Mutations in a minibinder against Paenibacillus ribosome hibernation promoting factor

The binder covers a patch of β-strands and adjoining loops near the C-terminus of its target, the ribosome hibernation promoting factor of Paenibacillus. This surface has a hydrophobic centre and a polar rim. All complexes described here are models, and the binding outcomes are predicted from them, not measured.

Target sequence: MAIHIHGKQMQLTQALQEYAQHKLGPLQQWFESPVDIQVSMAVQGHKHEQRVEVTIPYRGVVFRVEERQPDMYAAVDLVSDKLARKLRKFKEKARRKARYPHNPALLTRPESHEEATAVDEEDEFAVVRIKTVPVKPVDVDEAIWHMNMLDHQFHLFRNKASNELEVVYRRNDGTYGLITT

Starting binder, 66 residues in three helices: SNDLAIAKRIMEIIMKDQGFGEEQQEMMQQFLEILEERAEEDPDMTLESMIEFLQEAFDYVMENDQ

Folding the sequences together gives this model.
Amino acid sequence: MAIHIHGKQMQLTQALQEYAQHKLGPLQQWFESPVDIQVSMAVQGHKHEQRVEVTIPYRGVVFRVEERQPDMYAAVDLVSDKLARKLRKFKEKARRKARYPHNPALLTRPESHEEATAVDEEDEFAVVRIKTVPVKPVDVDEAIWHMNMLDHQFHLFRNKASNELEVVYRRNDGTYGLITT
Amino acid sequence: SNDLAIAKRIMEIIMKDQGFGEEQQEMMQQFLEILEERAEEDPDMTLESMIEFLQEAFDYVMENDQ
């Protein structure tokens, strides 16, 4: 497990980095394999709010939460709690996948390492100008597996065939729809 | 703002296809208004974040459908 902390237009103290590692480290217990935790910290807005955004790529899924608080330590506490709740909801949905067809391998794909480390590696203007979402391209069948794993009714993905962002969704009759952007 | 227009169009297509009734449409419209406000306050908000918000809103609306 690795926790990567990035400050946007702010200085990160060692105390703050150690606190974030202490609060976010236990989130590893929710994952079956080591995860990379990306943390973005910023002072933002006309009210000088402290913002924390945490991103955890895992098995082709990206868990992302943010919090805004007057105090950065409070923001870290709350984003940690919000992530834990989101992960619990994810596990409950995975348990309900008993209705899932048995001929699938559980879709287990790590997110792109480039996506996981992109916050600190955004020194490439060409990458920023492309406006590419850092989600790895997948085919439609794989996107449907991801949606069903999450027990969601719709799911955004980058289609390997078109290289465009598209949405799959579940129809009431048990079939799937595709929305191109 | 282009991402917002895309997110709203996606949600409208799904709501129509799911056959949302008037109450469900009104609830989702309120969440779409909240999303618009967030997008105005955070110009770095991505389509991915918008879709995640709408997924949570959709789950809430479906859970409150008796």
């Amino acid at each position: 497990m690795a926790i990567h902390i990035h400050g946007k237009q702010m200085q990160l103290t060692q105390a703050l980095q150690e606190y974030a590692q202490h609060k976010l480290g236990p989130l590893q217990q929710w994952f079956e394999s080591p995860v990379d935790i990306q943390v973005s910290m910023a002072v933002q807005g006309h009210k000088h709010e402290q913002r924390v955004e945490v991103t955890i790529p895992y098995r082709g899924v990206v868990f992302r939460v943010e919090e805004r608080q007057p105090d950065m330590y409070a923001a870290v506490d709350l984003v940690s709690d919000k992530l834990a709740r989101k992960l619990r909801k994810f596990k409950e949905k995975a348990r309900r996948k008993a209705r899932y067809p048995h001929n699938p391998a559980l879709l287990t794909r790590p997110e792109s390492h480039e996506e996981a480390t992109a916050v600190d590696e955004e020194d490439e203007f060409a990458v920023v100008r492309i406006k590419t979402v850092p989600v790895k391209p997948v085919d439609v069948d794989e996107a449907i597996w991801h949606m069903n794993m999450l027990d969601h009714q719709f799911h955004l993905f980058r289609n390997k065939a078109s290289n465009e962002l598209e949405v799959v969704y579940r129809r009431n009759d048990g079939t799937y729809g595709l929305i191109t952007t | 703002s282009n991402d917002l227009a895309i997110a709203k169009r996606i949600m409208e297509i799904i709501m129509k296809d799911q056959g949302f009734g008037e109450e469900q449409q009104e609830m989702m419209q309120q969440f779409l208004e909240i999303l618009e406000e967030r997008a105005e306050e955070d110009p770095d908000m991505t389509l991915e974040s918008m879709i995640e918000f709408l997924q949570e809103a959709f789950d809430y609306v479906m859970e409150n459908d008796q």

On the binder's first helix, Ile10, Met11, Ile13 and Ile14 together cover target Phe154, Val167, Tyr169 and Ile179, while Asp17 and Gln18 make polar contacts along target Tyr169 to Asn172. The third helix lies across target Phe154 and Leu156. Each trial mutates the best design so far, called the template, and is compared with it.

Trial 1 introduces R9W and E52R, and predicted binding is reduced. Arg9, in the binder's first helix, hydrogen-bonds to the backbone of target Thr180; tryptophan instead rests against target Ile179. The binder shifts, and its Ile6, Leu47 and Leu54 lose their contacts, suggesting that the bulky ring fits at the expense of packing elsewhere. Position 52, in the third helix, has no stable target partner before or after.

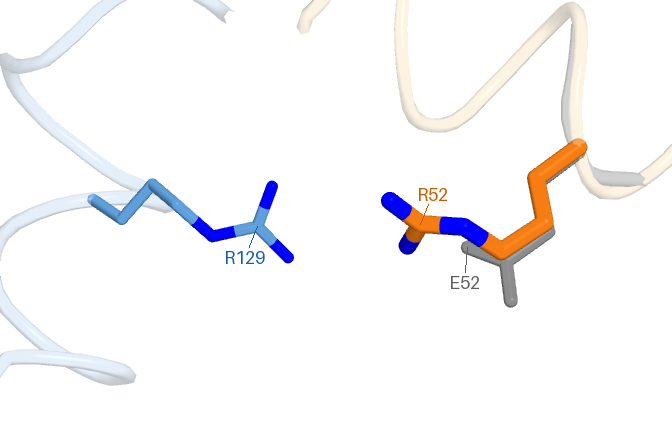
E52R near target Arg129, with the old binder overlaid on the new pose, the old side chain in gray, the new one in orange and the target residue in blue. The close-ups each come from a single predicted structure, whose polar contacts are dashed; some don't hold up in repeat predictions, and the text doesn't count them.

In trial 2, Q18R with Y60F comes out far ahead in the prediction. Binder Gln18 hydrogen-bonds to target Asn172 and the backbone of Arg170. Arginine keeps these bonds, adds another to target Gln153 and lies along Arg170 and Arg171. Its longer reach plausibly suits this rim, although its effect cannot be separated from that of third-helix Y60F, where neither ring steadily touches the target. Both mutations enter the template.

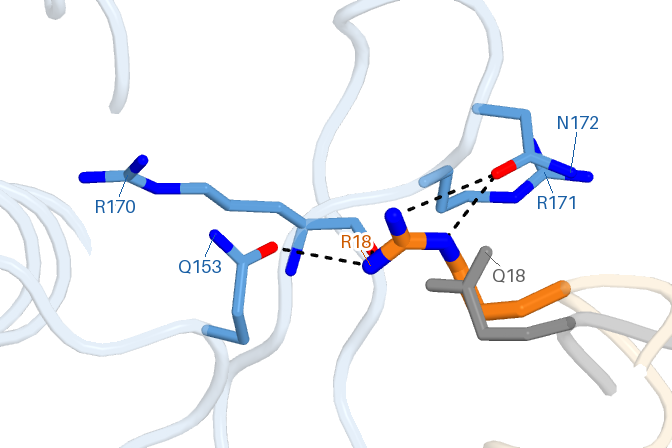
Q18R with target Gln153, Arg170, Arg171 and Asn172.

With I14A and E56G in trial 3, predicted affinity falls sharply. The variant cannot be placed reliably on the target. Binder Ile14 sits among target Phe154, Tyr169 and Ile179, where alanine would probably leave a cavity. Binder Glu56 has no lasting contact, but glycine could destabilize the third helix.

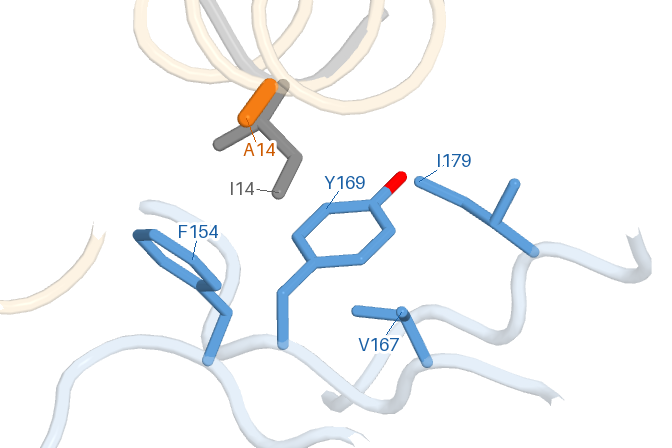
I14A overlaid on the template's pose, with target Phe154, Val167, Tyr169 and Ile179.

Trial 4, I6Y with L54I, is predicted to be very damaging. In the first helix, tyrosine retains isoleucine's contact with target Thr181 and adds a hydrogen bond to the backbone of Leu165. Binder position 54 still meets target Phe154. However, the binder moves: its Met11 leaves Phe154, and its Arg18 loses its packing against target Arg170 and Arg171 while sitting near the positive charge of Arg170. These costs may outweigh the new contacts.

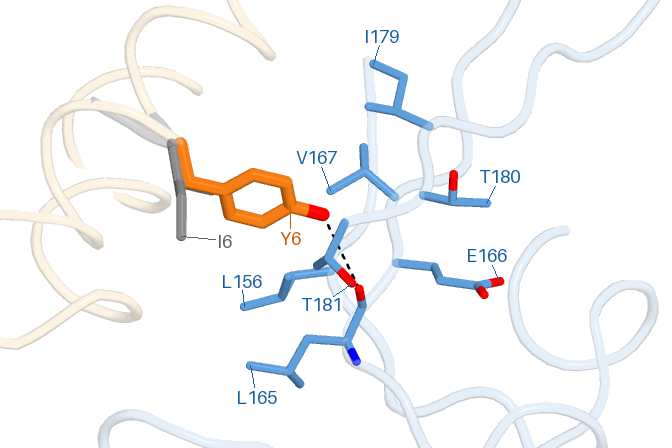
I6Y with target residues including Leu165 and Thr181, the old binder overlaid on the new pose.

Trial 5 pairs L47I with E52K and comes out behind in the prediction. Third-helix Leu47 rests on target Leu156, whereas isoleucine only grazes target Leu165. Branching closer to the backbone may fit this site less well. Binder Lys52, like the glutamate it replaces, finds no regular partner.

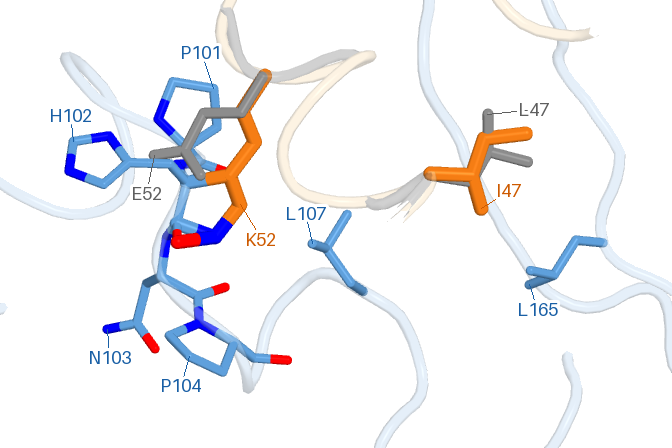
L47I and E52K with target Pro101 to Pro104, Leu107 and Leu165, the old binder overlaid on the new pose.

For L54F and Q55Y in trial 6, the predicted effect is strongly negative. Both third-helix positions stay against target Phe154. Binder Gln55 hydrogen-bonds to target His152 and the Phe154 backbone; tyrosine bonds instead to the Leu156 backbone and adds contact with His155. Adjacent large rings may crowd this strand, or the glutamine's particular bonds may be hard to replace.

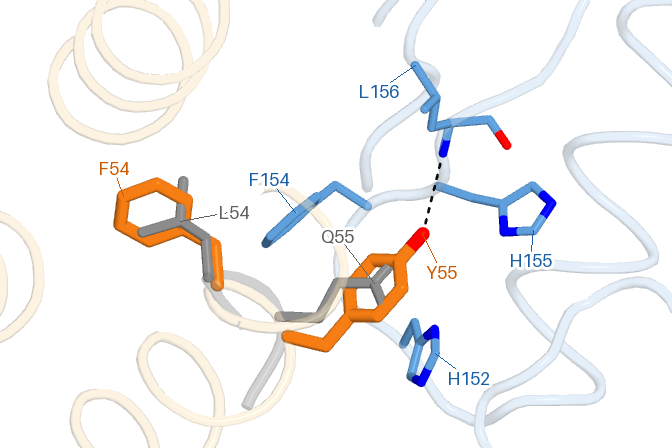
L54F and Q55Y with target His152, Phe154, His155 and Leu156, the old binder overlaid on the new pose.

Trial 7 makes Q30F and F58M, and predicted affinity falls. Second-helix position 30, previously without a stable contact, now just brushes target Val62. Third-helix Met58 touches target Gln153 and Phe154 as phenylalanine does, but a flexible chain may cover them less well than a flat ring. Binder Leu54 also slips off Phe154.

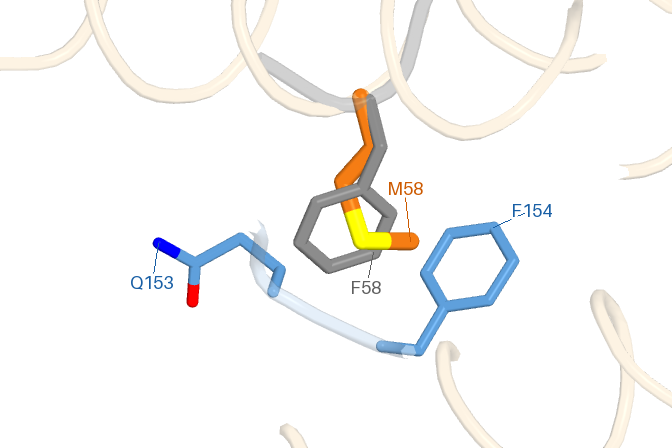
F58M with target Gln153 and Phe154, the old binder overlaid on the new pose.

In trial 8, I10K and Q55S greatly reduce predicted binding. No dependable bound arrangement emerges. Lysine would bring a charge to where binder Ile10 meets hydrophobic target Val167 and Ile179, and serine is probably too short to reproduce the bonds of binder Gln55 to target His152 and Phe154. Either change could be responsible.

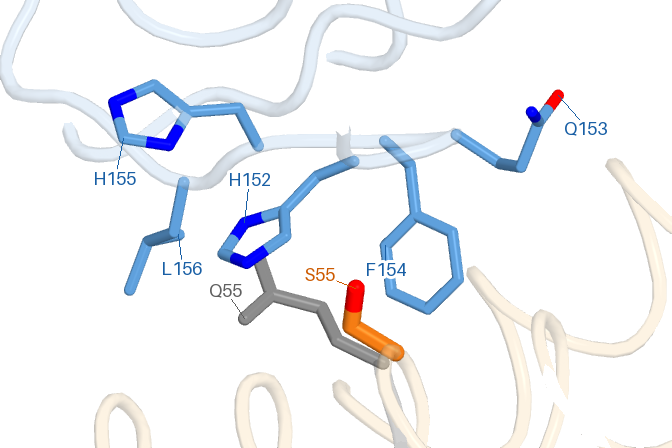
Q55S overlaid on the template's pose, with target His152 to Leu156.

Trial 9, combining I14F and E52L, comes out far behind in the prediction. The binder's placement is again uncertain. Since binder Glu52 has no contact to lose, the likelier cause is that phenylalanine overfills the space between target Phe154, Tyr169 and Ile179. Together with trial 3, this suggests a site selective for size.

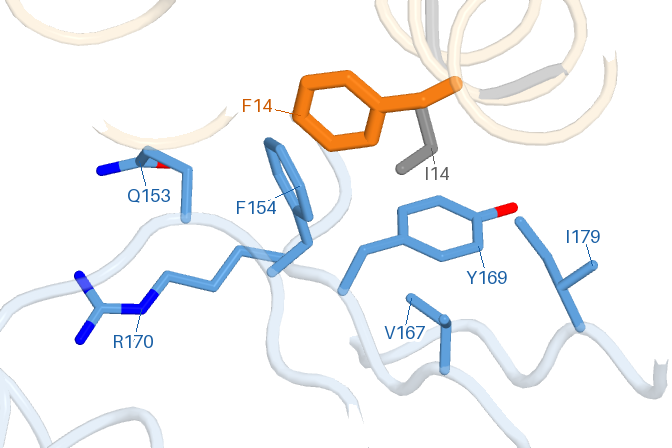
I14F overlaid on the template's pose, with target residues including Phe154, Tyr169 and Ile179.

Trial 10 brings I6K and N64F, and predicted binding is improved. Binder Lys6 preserves the contact with target Thr181, presumably through its aliphatic stem. At the end of the third helix, where Asn64 has no steady partner, phenylalanine reaches target Phe63, Arg64 and Lys86. Binder Phe60 also settles against target Val61. The added nonpolar contact may explain the gain, though neither mutation is tested alone. Both are carried forward.

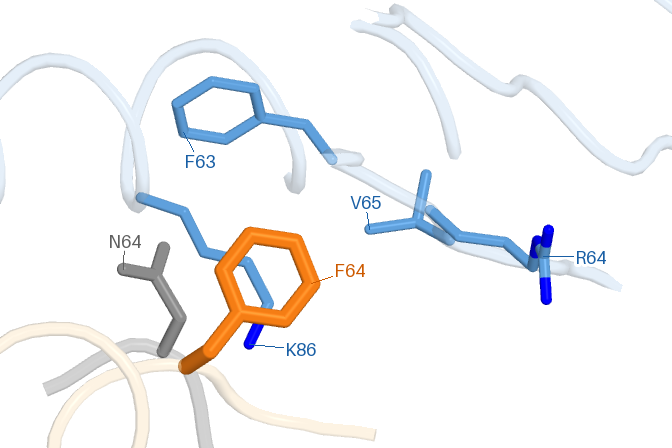
N64F with target Phe63, Arg64, Val65 and Lys86, the old binder overlaid on the new pose.

R18M and F31Y, in trial 11, have a negative predicted effect. Methionine cannot reproduce the side-chain hydrogen bonds of binder Arg18 and also loses contact with target Arg171, leaving only the main-chain bond to target Asn172. This seems the likelier cause, because second-helix position 31 touches target Val61 with either ring. A new salt bridge between binder Glu23 and target Lys86 apparently does not compensate.

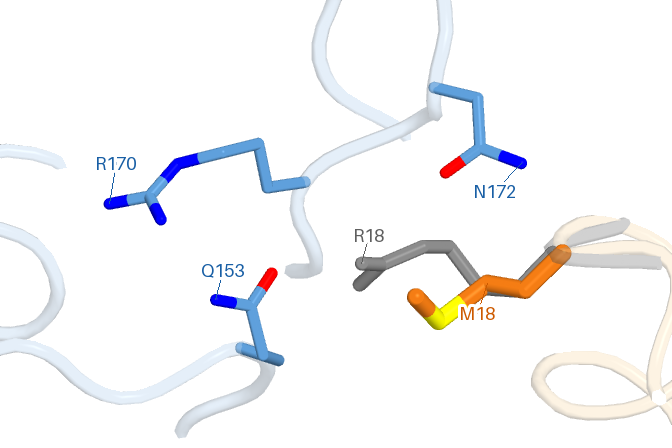
R18M with target Gln153, Arg170 and Asn172, the old binder overlaid on the new pose.

Trial 12 introduces R18L and F58Y, leaving predicted binding essentially unchanged. Leucine also gives up arginine's side-chain hydrogen bonds, but stays against target Gln153 and Arg171. Binder Tyr58 keeps the ring's contacts with target Gln153 and Phe154 and adds a hydrogen bond to Gln153, so one mutation may offset the other. Neither is retained.

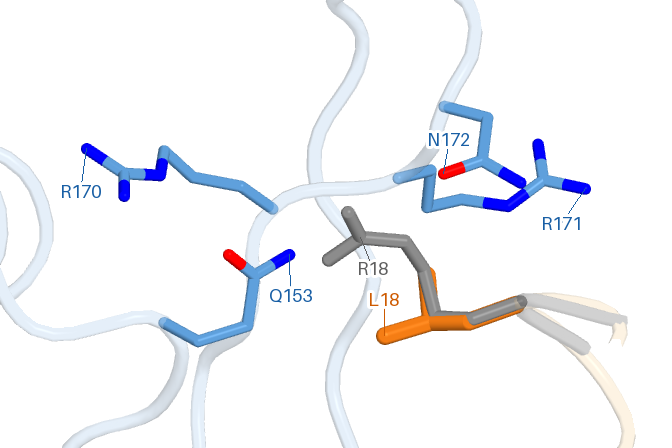
R18L with target Gln153, Arg170, Arg171 and Asn172, the old binder overlaid on the new pose.

In trial 13, I10L with M45F is predicted to be highly damaging. Binder Leu10 still meets target Val167 and Ile179 and also reaches Glu166, while loop position 45 remains without a stable contact. As the binder shifts, its Arg9, Leu47 and Ile51 lose target Thr180, Leu156 and Phe154, respectively. Leucine's shape may seat the helices differently, or the loop mutation may disturb the binder's own fold.

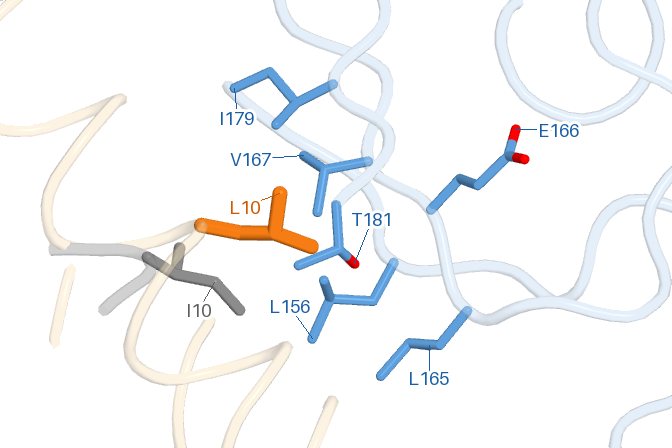
I10L with target residues including Glu166, Val167 and Ile179.

Trial 14, D42V with I51V, is predicted to be tolerated, with no clear gain. Valine maintains the contacts of third-helix Ile51 with target Phe154 and Leu156 despite being smaller, and binder Glu48 gains contact with target Val135. Loop position 42 of the binder stays off the interface. The template is kept.

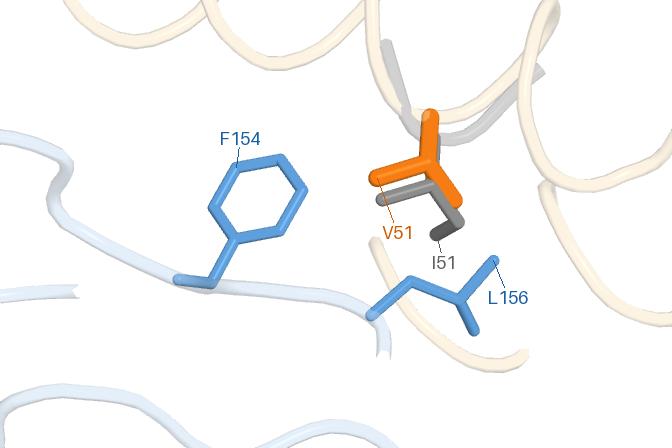
I51V with target Phe154 and Leu156.

With D17F and F53R in trial 15, predicted affinity falls steeply. Modelling yields no trustworthy complex. Binder Asp17 hydrogen-bonds to target Tyr169 and forms a salt bridge with Arg171, and phenylalanine can do neither. Third-helix Phe53 has no steady target contact, so the lost carboxylate is a plausible cause, though the arginine may contribute.

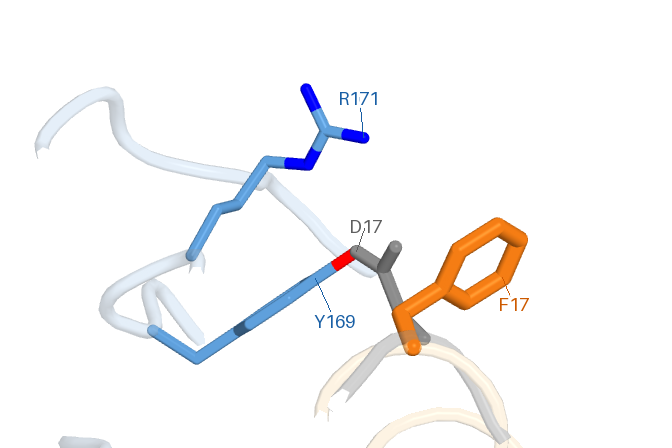
D17F overlaid on the template's pose, with target Tyr169 and Arg171.

Trial 16 combines I51M and E52Q and comes out about level in the prediction. The binder adopts a different orientation, yet its Met51 still covers target Phe154 and Leu156, and its Gln52 merely skims target Ala126. Position 51 thus appears to accept several hydrophobic shapes. The template does not change.

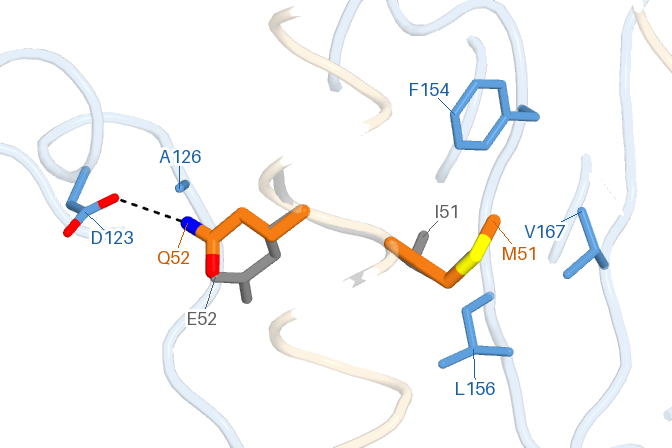
I51M and E52Q with target residues including Ala126, Phe154 and Leu156, the old binder overlaid on the new pose.

In trial 17, R18T and F53W leave predicted binding much reduced. Binder Thr18 keeps only the main-chain bond to target Asn172 and is probably too short to reach Gln153 and Arg171. Binder Trp53 gains marginal contact with target Gly60, while binder Phe60 parts from target Phe63. Both mutations may share in the loss.

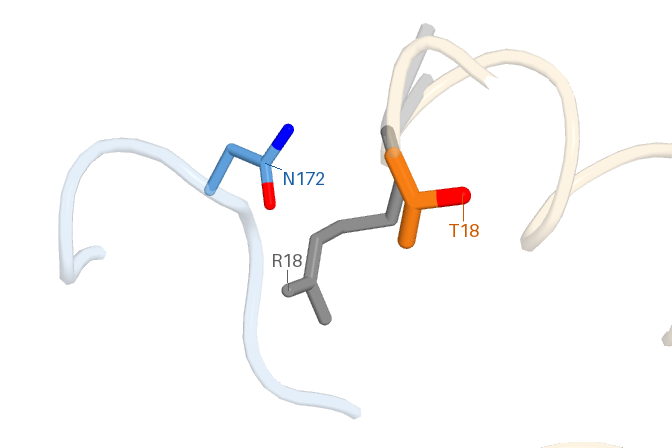
R18T with target Asn172, the old binder overlaid on the new pose.

Trial 18 makes F53D and D65Q, and predicted affinity rises. Binder position 53 has no persistent target contact in either form, and position 65, in the binder's tail, loses a faint one with target Lys86, so direct contacts do not explain the gain. A shift brings binder Arg18 against target Arg170 and binder Met62 against target Gln153, while binder Leu54 and Phe60 leave target Phe154 and Val61, respectively. Both mutations are kept.

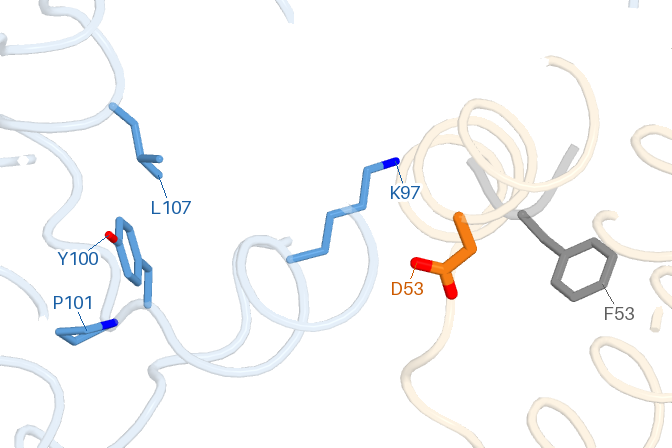
F53D with target Lys97, Tyr100, Pro101 and Leu107.

The best design overall is that of trial 18. It carries I6K, Q18R, F53D, Y60F, N64F and D65Q, has a confidently modelled interface, and is far ahead of the starting binder in predicted binding.

Final sequence: SNDLAKAKRIMEIIMKDRGFGEEQQEMMQQFLEILEERAEEDPDMTLESMIEDLQEAFDFVMEFQQ

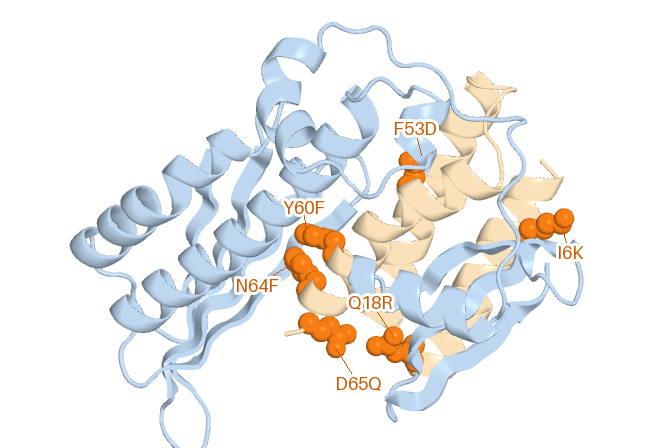
The whole final complex, with the target in pale blue, the binder in pale orange and side chains that differ from the start as orange spheres.

The predictions favor a binder that covers target Phe154, Leu156, Val167, Tyr169 and Ile179 with closely fitting hydrophobic side chains. Because the mutations come in pairs, individual preferences are inferences. They point to isoleucine at binder positions 10 and 14, leucine at 47 and an aromatic ring at 58, with isoleucine, valine or methionine acceptable at 51. At the rim, they favor binder Asp17 facing target Tyr169 and Arg171, binder Gln55 bonding to the target Phe154 backbone, and a side chain at 18 that reaches target Gln153 and Arg171, either arginine or, alongside binder Tyr58, leucine. Phenylalanines at binder positions 60 and 64 extend the interface onto the target strand from Phe63 to Val65.

The predictions disfavor variants that shrink or enlarge binder Ile14, charge or reshape Ile10, remove the carboxylate of Asp17, or leave position 18 attached only through its main chain. Large rings at binder positions 6, 9, 54 and 55 also accompany weaker predicted binding, even where they make new contacts.